The binder covered a surface of an exonuclease domain-containing protein from Gammaproteobacteria where an exposed strand edge lay beside a largely hydrophobic patch, bordered by a helix and a proline-bearing loop.

Target sequence: MMKQCIQAFASAMFGRNKFRHDLRSKRVRDTSFAALDLELTSLDASTSQITSIGYVVGKAGRISLSSGGYHIIKTNADLGQSPVIHGLTQDILSEGEDLKDGLTALLRLCDKHILLFHNARLDLMALNSAFKRCQLPQIEITYIDTLQLALYQLNKQHQVLPNNSATLTVCRQRLDLPAFPAHNALDDALATLQLFFAQLNELGITPDDSLEALLHTKAVGKYQLG

Starting 80-residue minibinder: MTERRDLDADDLRALWANGGVRIVDGEPVVDLNLVGETGRRLPISYSVRKESVDSQDPLLQQMIESLRPILSNVEIRPAR

Backbone model:
């Protein structure tokens, strides 16, 4: 019993040390980031299906207007309140791509980029479910949650936090970013990548720093899809 | 010098025609810099590859449409 507990504890410590070492080997200036946003049919992760995928890529504070994507996903899901929330109607969705094709584009993105999400939980759960349904290979990704970066900075300042203090709009306003409409998943992905580069500057993260410098924020994690 | 204005695909073509091209990761690009609501320069820029402009790439057109609300906050930086 004690030997098995020690072995389990040692394995967990090895995993954390390896993750820290992997992050230490990656400088911010050399890291490609991809901000990703999903539109979903439901806020309930157990029934939600992806209706669109938006992503943009950037490196060293530079956002590429020549790379990225926006995919409307054909779905037969019950739309519920989904059109009221994201504006994608049944007519628009009937002309969308197959889910597997959209997710295949994401496989290539995950291979070469650190993913960014604003409030990652629901999106990651929806992606995991979609990977399983499409029988895609299991992959492990590294991601950064821009909502968690914002909460870290606010808590460090010992501020009383009203509800919605870390919405994408409020986080952007706090860092002097211009107002940005949220019409679709591509808009939100652009807004998130802009926010992330502003957050790095506000946190004092230089291009020569490694990604390990973000580990203390609790915003950096690993997630298994599929 | 800073110049804040709305941009479209024709404006990007004009930038390419007038020079101001840099090589980034082996590609010729034009940089557009984001300025904050208070007028300060933010650590954010946008790059456009010449090939995307010349080919009228639908992704570039969609990206410009997504950015249209904030293009008045973008500076064009002269070539170095």

All structures were predicted, and the binding outcomes were computed from them rather than measured. The binder's third strand paired with the target's strand edge, while its third helix and neighbouring loops covered the patch. Each step mutated the best design so far and was judged against it.

## Step 1: V24->E and L60->I

Binder V24, in the first strand, touched target R62, and L60, in the third helix, touched target L65. With both mutations, predicted engagement was impaired. Neither new side chain held a contact, and binder R49 and S52 lost hold of target S66. Loosening around target L65 and S66 may have been the cost, although the mutations were not separated.

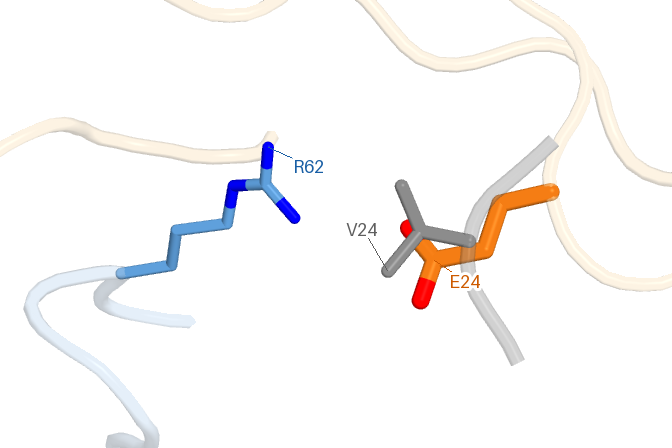
V24->E beside target R62, with the old side chain gray, the new one orange and the target blue. Here and below, any dashes link polar atoms that lie close in one sampled model; the text counts only contacts that most of the models share.

## Step 2: S47->Q

Binder S47, in the third strand, lay against target R62 and formed backbone hydrogen bonds with target I63 and L65. The computed outcome for glutamine was a loss. Q47 kept the first two partners but lost the bond to L65, and nearby hydrogen bonds to target S66 disappeared. The longer side chain probably frayed this end of the strand pairing.

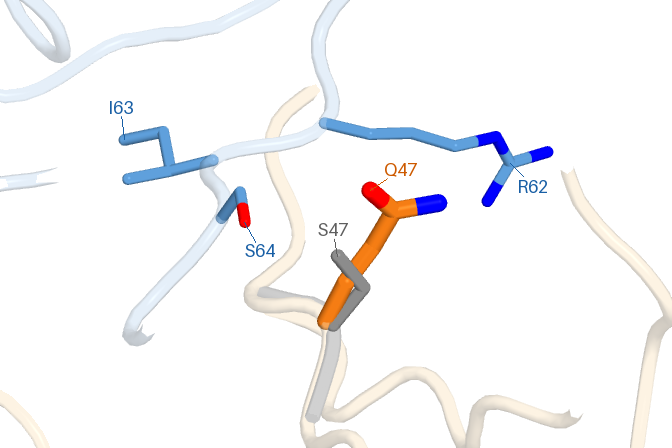
S47->Q with target R62, I63 and S64.

## Step 3: S47->E and L60->I

Binder S47 and L60 both met target L65, from the strand and the helix respectively. Under this variant, the modelled interaction was disfavoured. Both links to L65 went, and E47 touched target R62 without forming a salt bridge. The resemblance to glutamine suggested a problem of size, though I60 may have contributed.

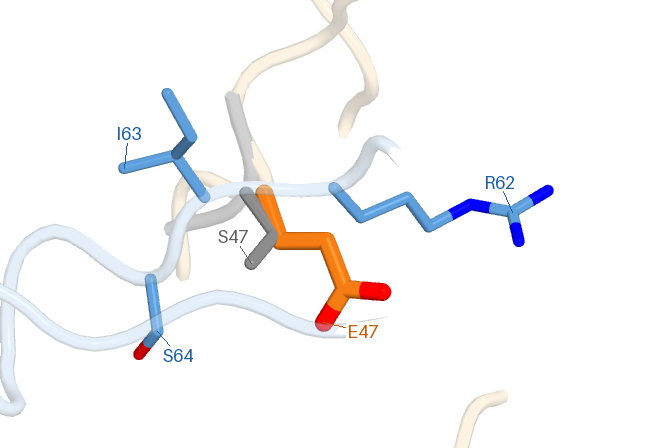
S47->E with target R62, I63 and S64.

## Step 4: E37->R

Binder loop residue E37 hydrogen-bonded through its backbone to target D176 and rested on target P178. When it became arginine, predicted engagement was preserved, and the starting design was retained. R37 kept those contacts and added target L177. An interaction made largely through the backbone could apparently tolerate a reversal of charge.

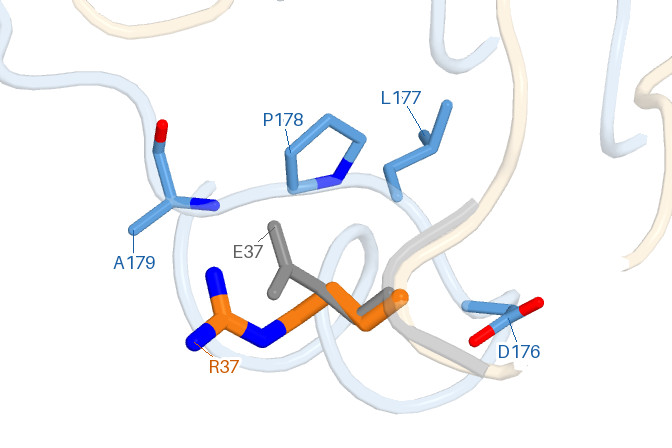
E37->R with target D176, L177, P178 and A179.

## Step 5: S45->R and N73->S

Binder S45 paired with the backbone of target G61 and I63, while loop residue N73 touched target P178. The predicted result was a loss. These contacts survived, but R45 placed a positive charge near target R62. Repulsion was a plausible cause, though a contribution from S73 could not be excluded.

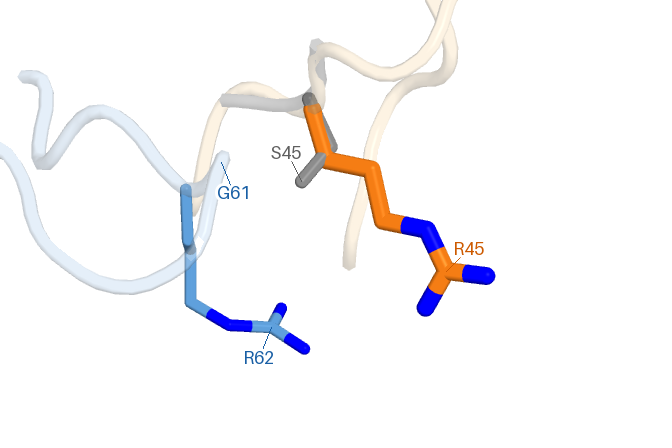
S45->R with target G61 and R62.

## Step 6: S45->Y and S66->Y

Binder S45 belonged to the strand pairing, and binder S66, in the third helix, hydrogen-bonded to target D187. With two tyrosines, the computed interaction was disfavoured. Y45 kept the pairing and leaned on target R62, but Y66 only grazed target P181 and D187. The lost hydrogen bond, or added bulk at either site, may have been responsible.

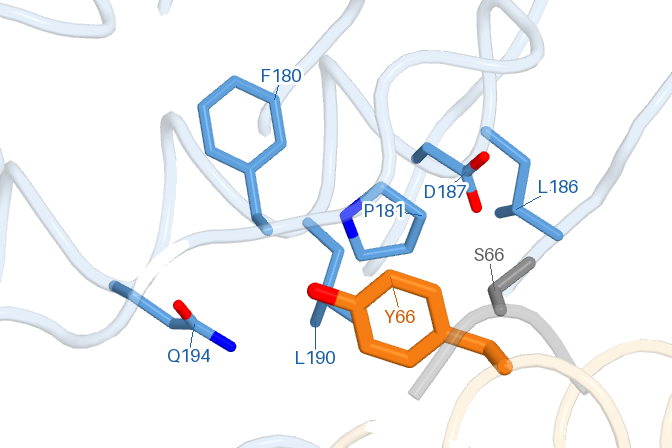
Binder S66->Y with target F180, P181, L186, D187, L190 and Q194.

## Step 7: P69->E

Binder P69, just beyond the third helix, sat against target P181. With glutamate there, predicted engagement was severely impaired. E69 still touched P181, but binder L59 shifted from target S67 and G68 to G69 and Y70. Proline restricts the backbone, so its removal may have unsettled the placement of the adjoining helix.

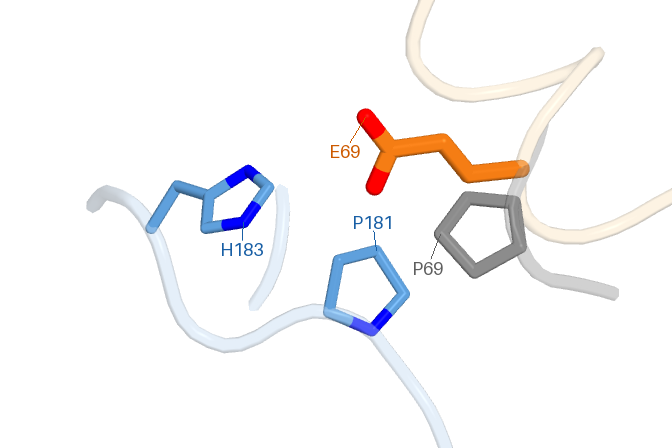
P69->E with target P181 and H183.

## Step 8: V24->E and P28->A

Binder V24 touched target R62, whereas P28, in the second strand, had no lasting partner on the target. The computed outcome was a gain, and both mutations were carried forward. Neither new residue held a target contact, and target R62 now rested against binder R22 instead of S47. Glutamate might have eased the repulsion between these arginines, but the contacts did not explain the gain or assign it to either mutation.

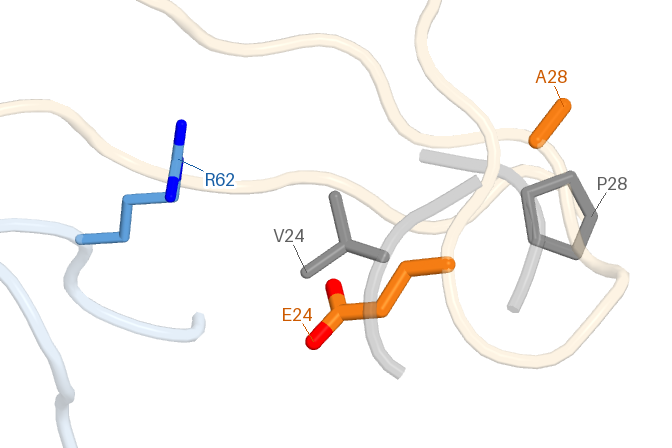
V24->E and P28->A with target R62.

## Step 9: I44->M and Y46->K

In the binder's third strand, I44 touched target Q194 and F197, and Y46 lay against target I63 and L65 while hydrogen-bonding to Q194. Under this variant, the predicted interaction was strongly disfavoured. The binder could not be placed reliably, leaving its contacts unknown. Burying a lysine charge among hydrophobic residues seemed the likelier fault, although methionine was not tested alone.

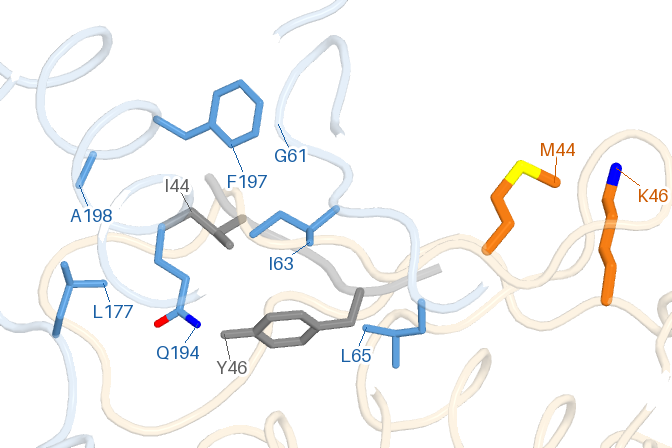
I44->M and Y46->K, overlaid on the earlier design's pose, with target I63, L65, Q194 and F197.

## Step 10: I70->F

Binder loop residue I70 nestled against target P178 and F180. With phenylalanine, modelled engagement was greatly impaired. The ring also reached target R172, A179 and Q194, but binder Y46 lost its packing against Q194, and binder L67 lost target F180. The larger residue apparently gained contacts by crowding out its neighbours.

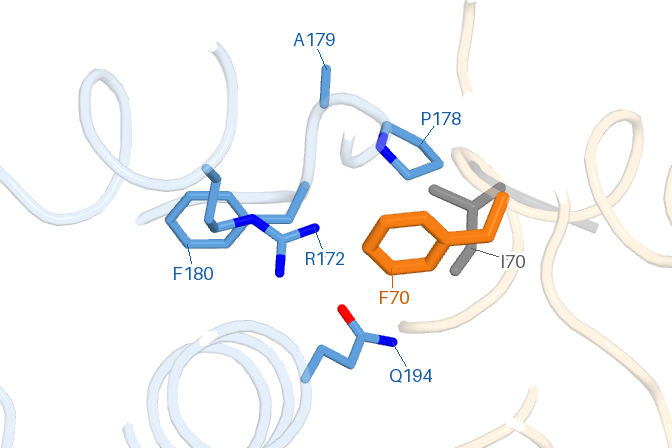
I70->F with target R172, P178, A179, F180 and Q194.

## Step 11: D31->N and E37->H

Binder D31, in the second strand, formed a salt bridge with target R62, and E37 held target D176 and P178. The predicted outcome was a loss. H37 kept the loop contacts, whereas N31 merely brushed R62, which bridged to binder E24 instead. Since position 37 had tolerated arginine, losing the original salt bridge was the more probable cause.

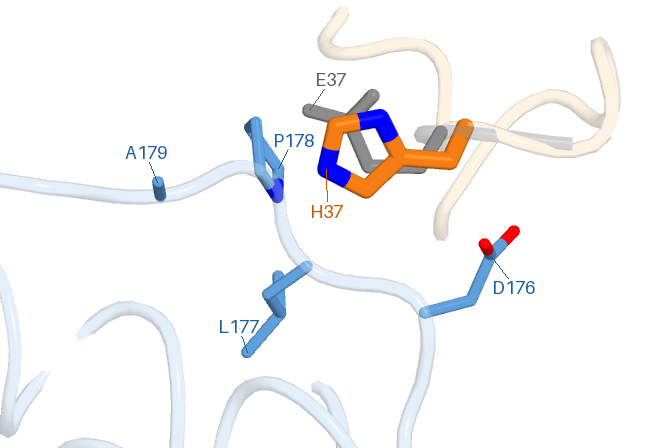
E37->H with target D176, L177, P178 and A179.

## Step 12: T38->D and I70->K

Binder loop residue T38 hydrogen-bonded to target D176, and I70 covered target P178 and F180. Under this variant, the computed interaction was heavily disfavoured. D38 lost its hydrogen bonds and faced D176 with another negative charge, while K70 kept its nonpolar partners but brought a charge among them. Either mismatch could have been costly.

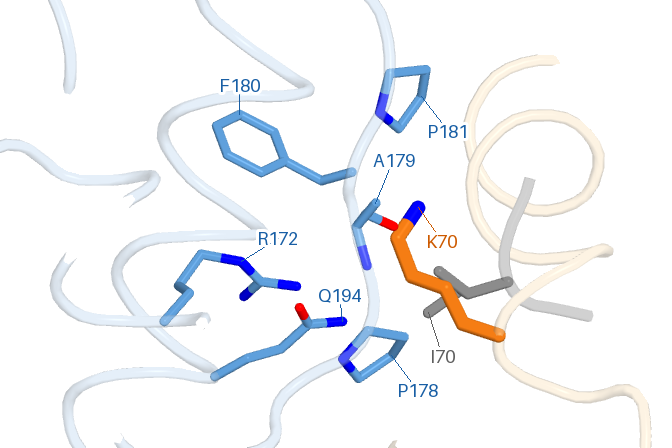
I70->K with target R172, P178, A179, F180, P181 and Q194.

## Step 13: Y46->F and Q62->R

Binder Y46 contacted target I63, L65 and Q194, and Q62, in the third helix, touched target Y70 and L186. With both mutations, predicted engagement was enhanced, and the pair was kept. F46 retained the packing without the hydrogen bond to Q194, while the binder's new R62 only skimmed target Y70, N184 and L186. A ring without a hydroxyl may have suited the hydrophobic site better, but neither mutation could be credited alone.

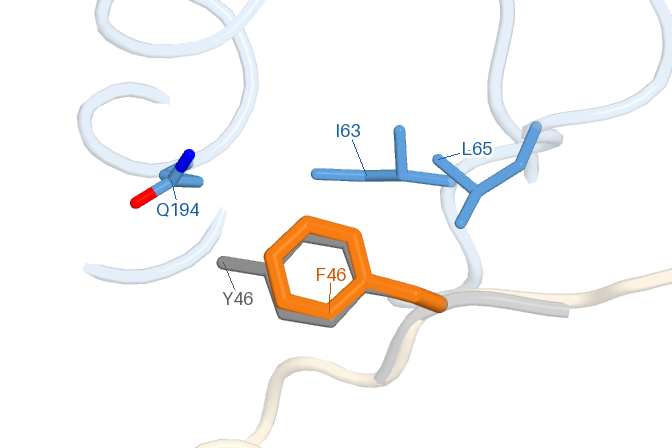
Y46->F with target I63, L65 and Q194.

## Step 14: I44->F

Binder I44 now rested on Q194, F197 and A198 of the target helix. The modelled result for phenylalanine was a loss. F44 exchanged F197 and A198 for target I63, and binder E37 lost part of its hold on the target loop. The ring probably fitted the helix surface less well than the compact, branched isoleucine.

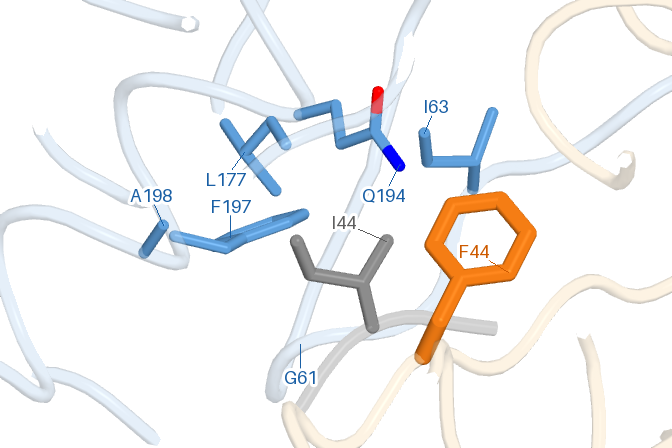
I44->F with target I63, Q194, F197 and A198.

## Step 15: W16->F

Binder W16, in the first helix, made no sustained contact with the target. Under this variant, the predicted interaction was favoured, and the mutation was carried forward. F16 also stayed clear of the target, and binder V48 lost contact with target L65. The contacts did not explain the gain, which may have come from packing within the binder.

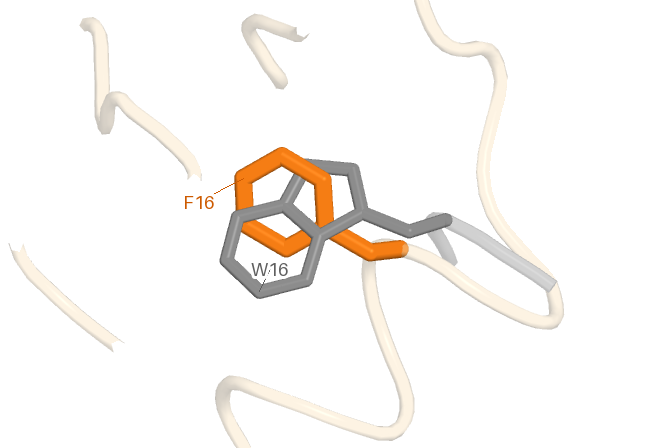
W16->F, with no target residue near enough to be drawn.

## Step 16: L59->Q

Binder L59, in the third helix, lay across target S66, S67 and G68. With glutamine, predicted engagement was impaired. Q59 moved to target G69 and Y70 and hydrogen-bonded to the Y70 backbone, while binder R49 and S52 let go of target S66. The new bond apparently did not repay the lost contacts.

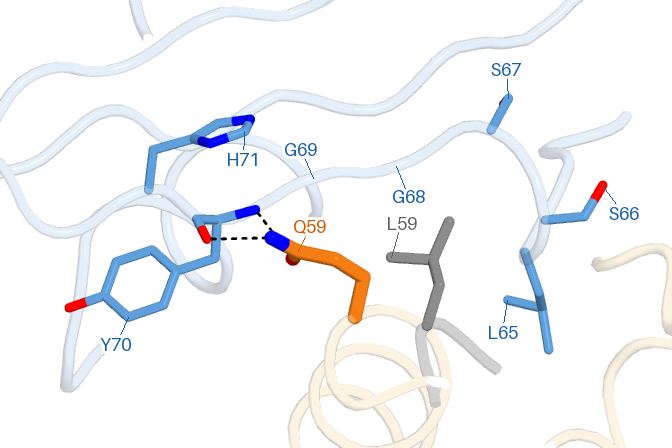
L59->Q with target residues L65 through H71.

## The resulting design

The best design overall carried W16->F, V24->E, P28->A, Y46->F and Q62->R. It was predicted to bind far better than the starting design, with a confidently modelled interface.

Final sequence: MTERRDLDADDLRALFANGGVRIEDGEAVVDLNLVGETGRRLPISFSVRKESVDSQDPLLQRMIESLRPILSNVEIRPAR

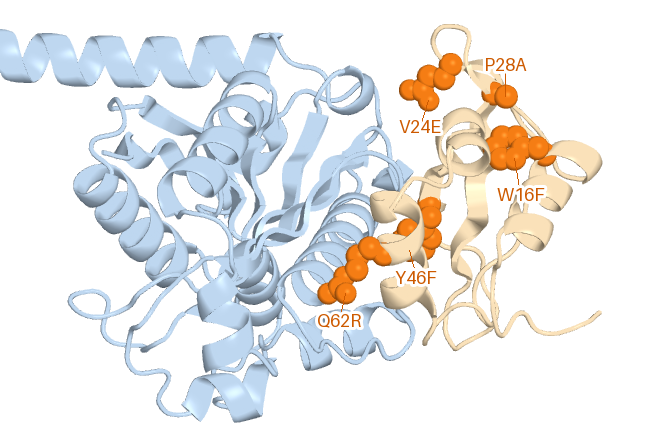
The final complex, with the target pale blue, the binder pale orange and the mutated side chains as orange spheres.

The predictions favoured a binder strand paired with target G61, I63 and L65, with small serines at binder positions 45 and 47. Beside it they favoured closely fitted hydrophobic side chains: binder I44 on the target helix, F46 on target I63 and L65, L59 on target S66 to G68, and I70 on target P178 and F180. Binder L60, M63 and L67 completed the cover of target L65, although the last two were never varied.

Around the rim, the preferred designs kept binder D31 opposite target R62, T38 bonded to target D176, S66 bonded to target D187, and P69 against target P181. Binder position 37 accepted either charge, and phenylalanine at position 16 helped from outside the interface. The predictions argued against aromatic rings at binder positions 44 and 70, longer side chains at 47 and glutamine at 59. Less certainly, because those mutations came in pairs, they also disfavoured charges on the hydrophobic patch and new like charges beside target R62 or D176.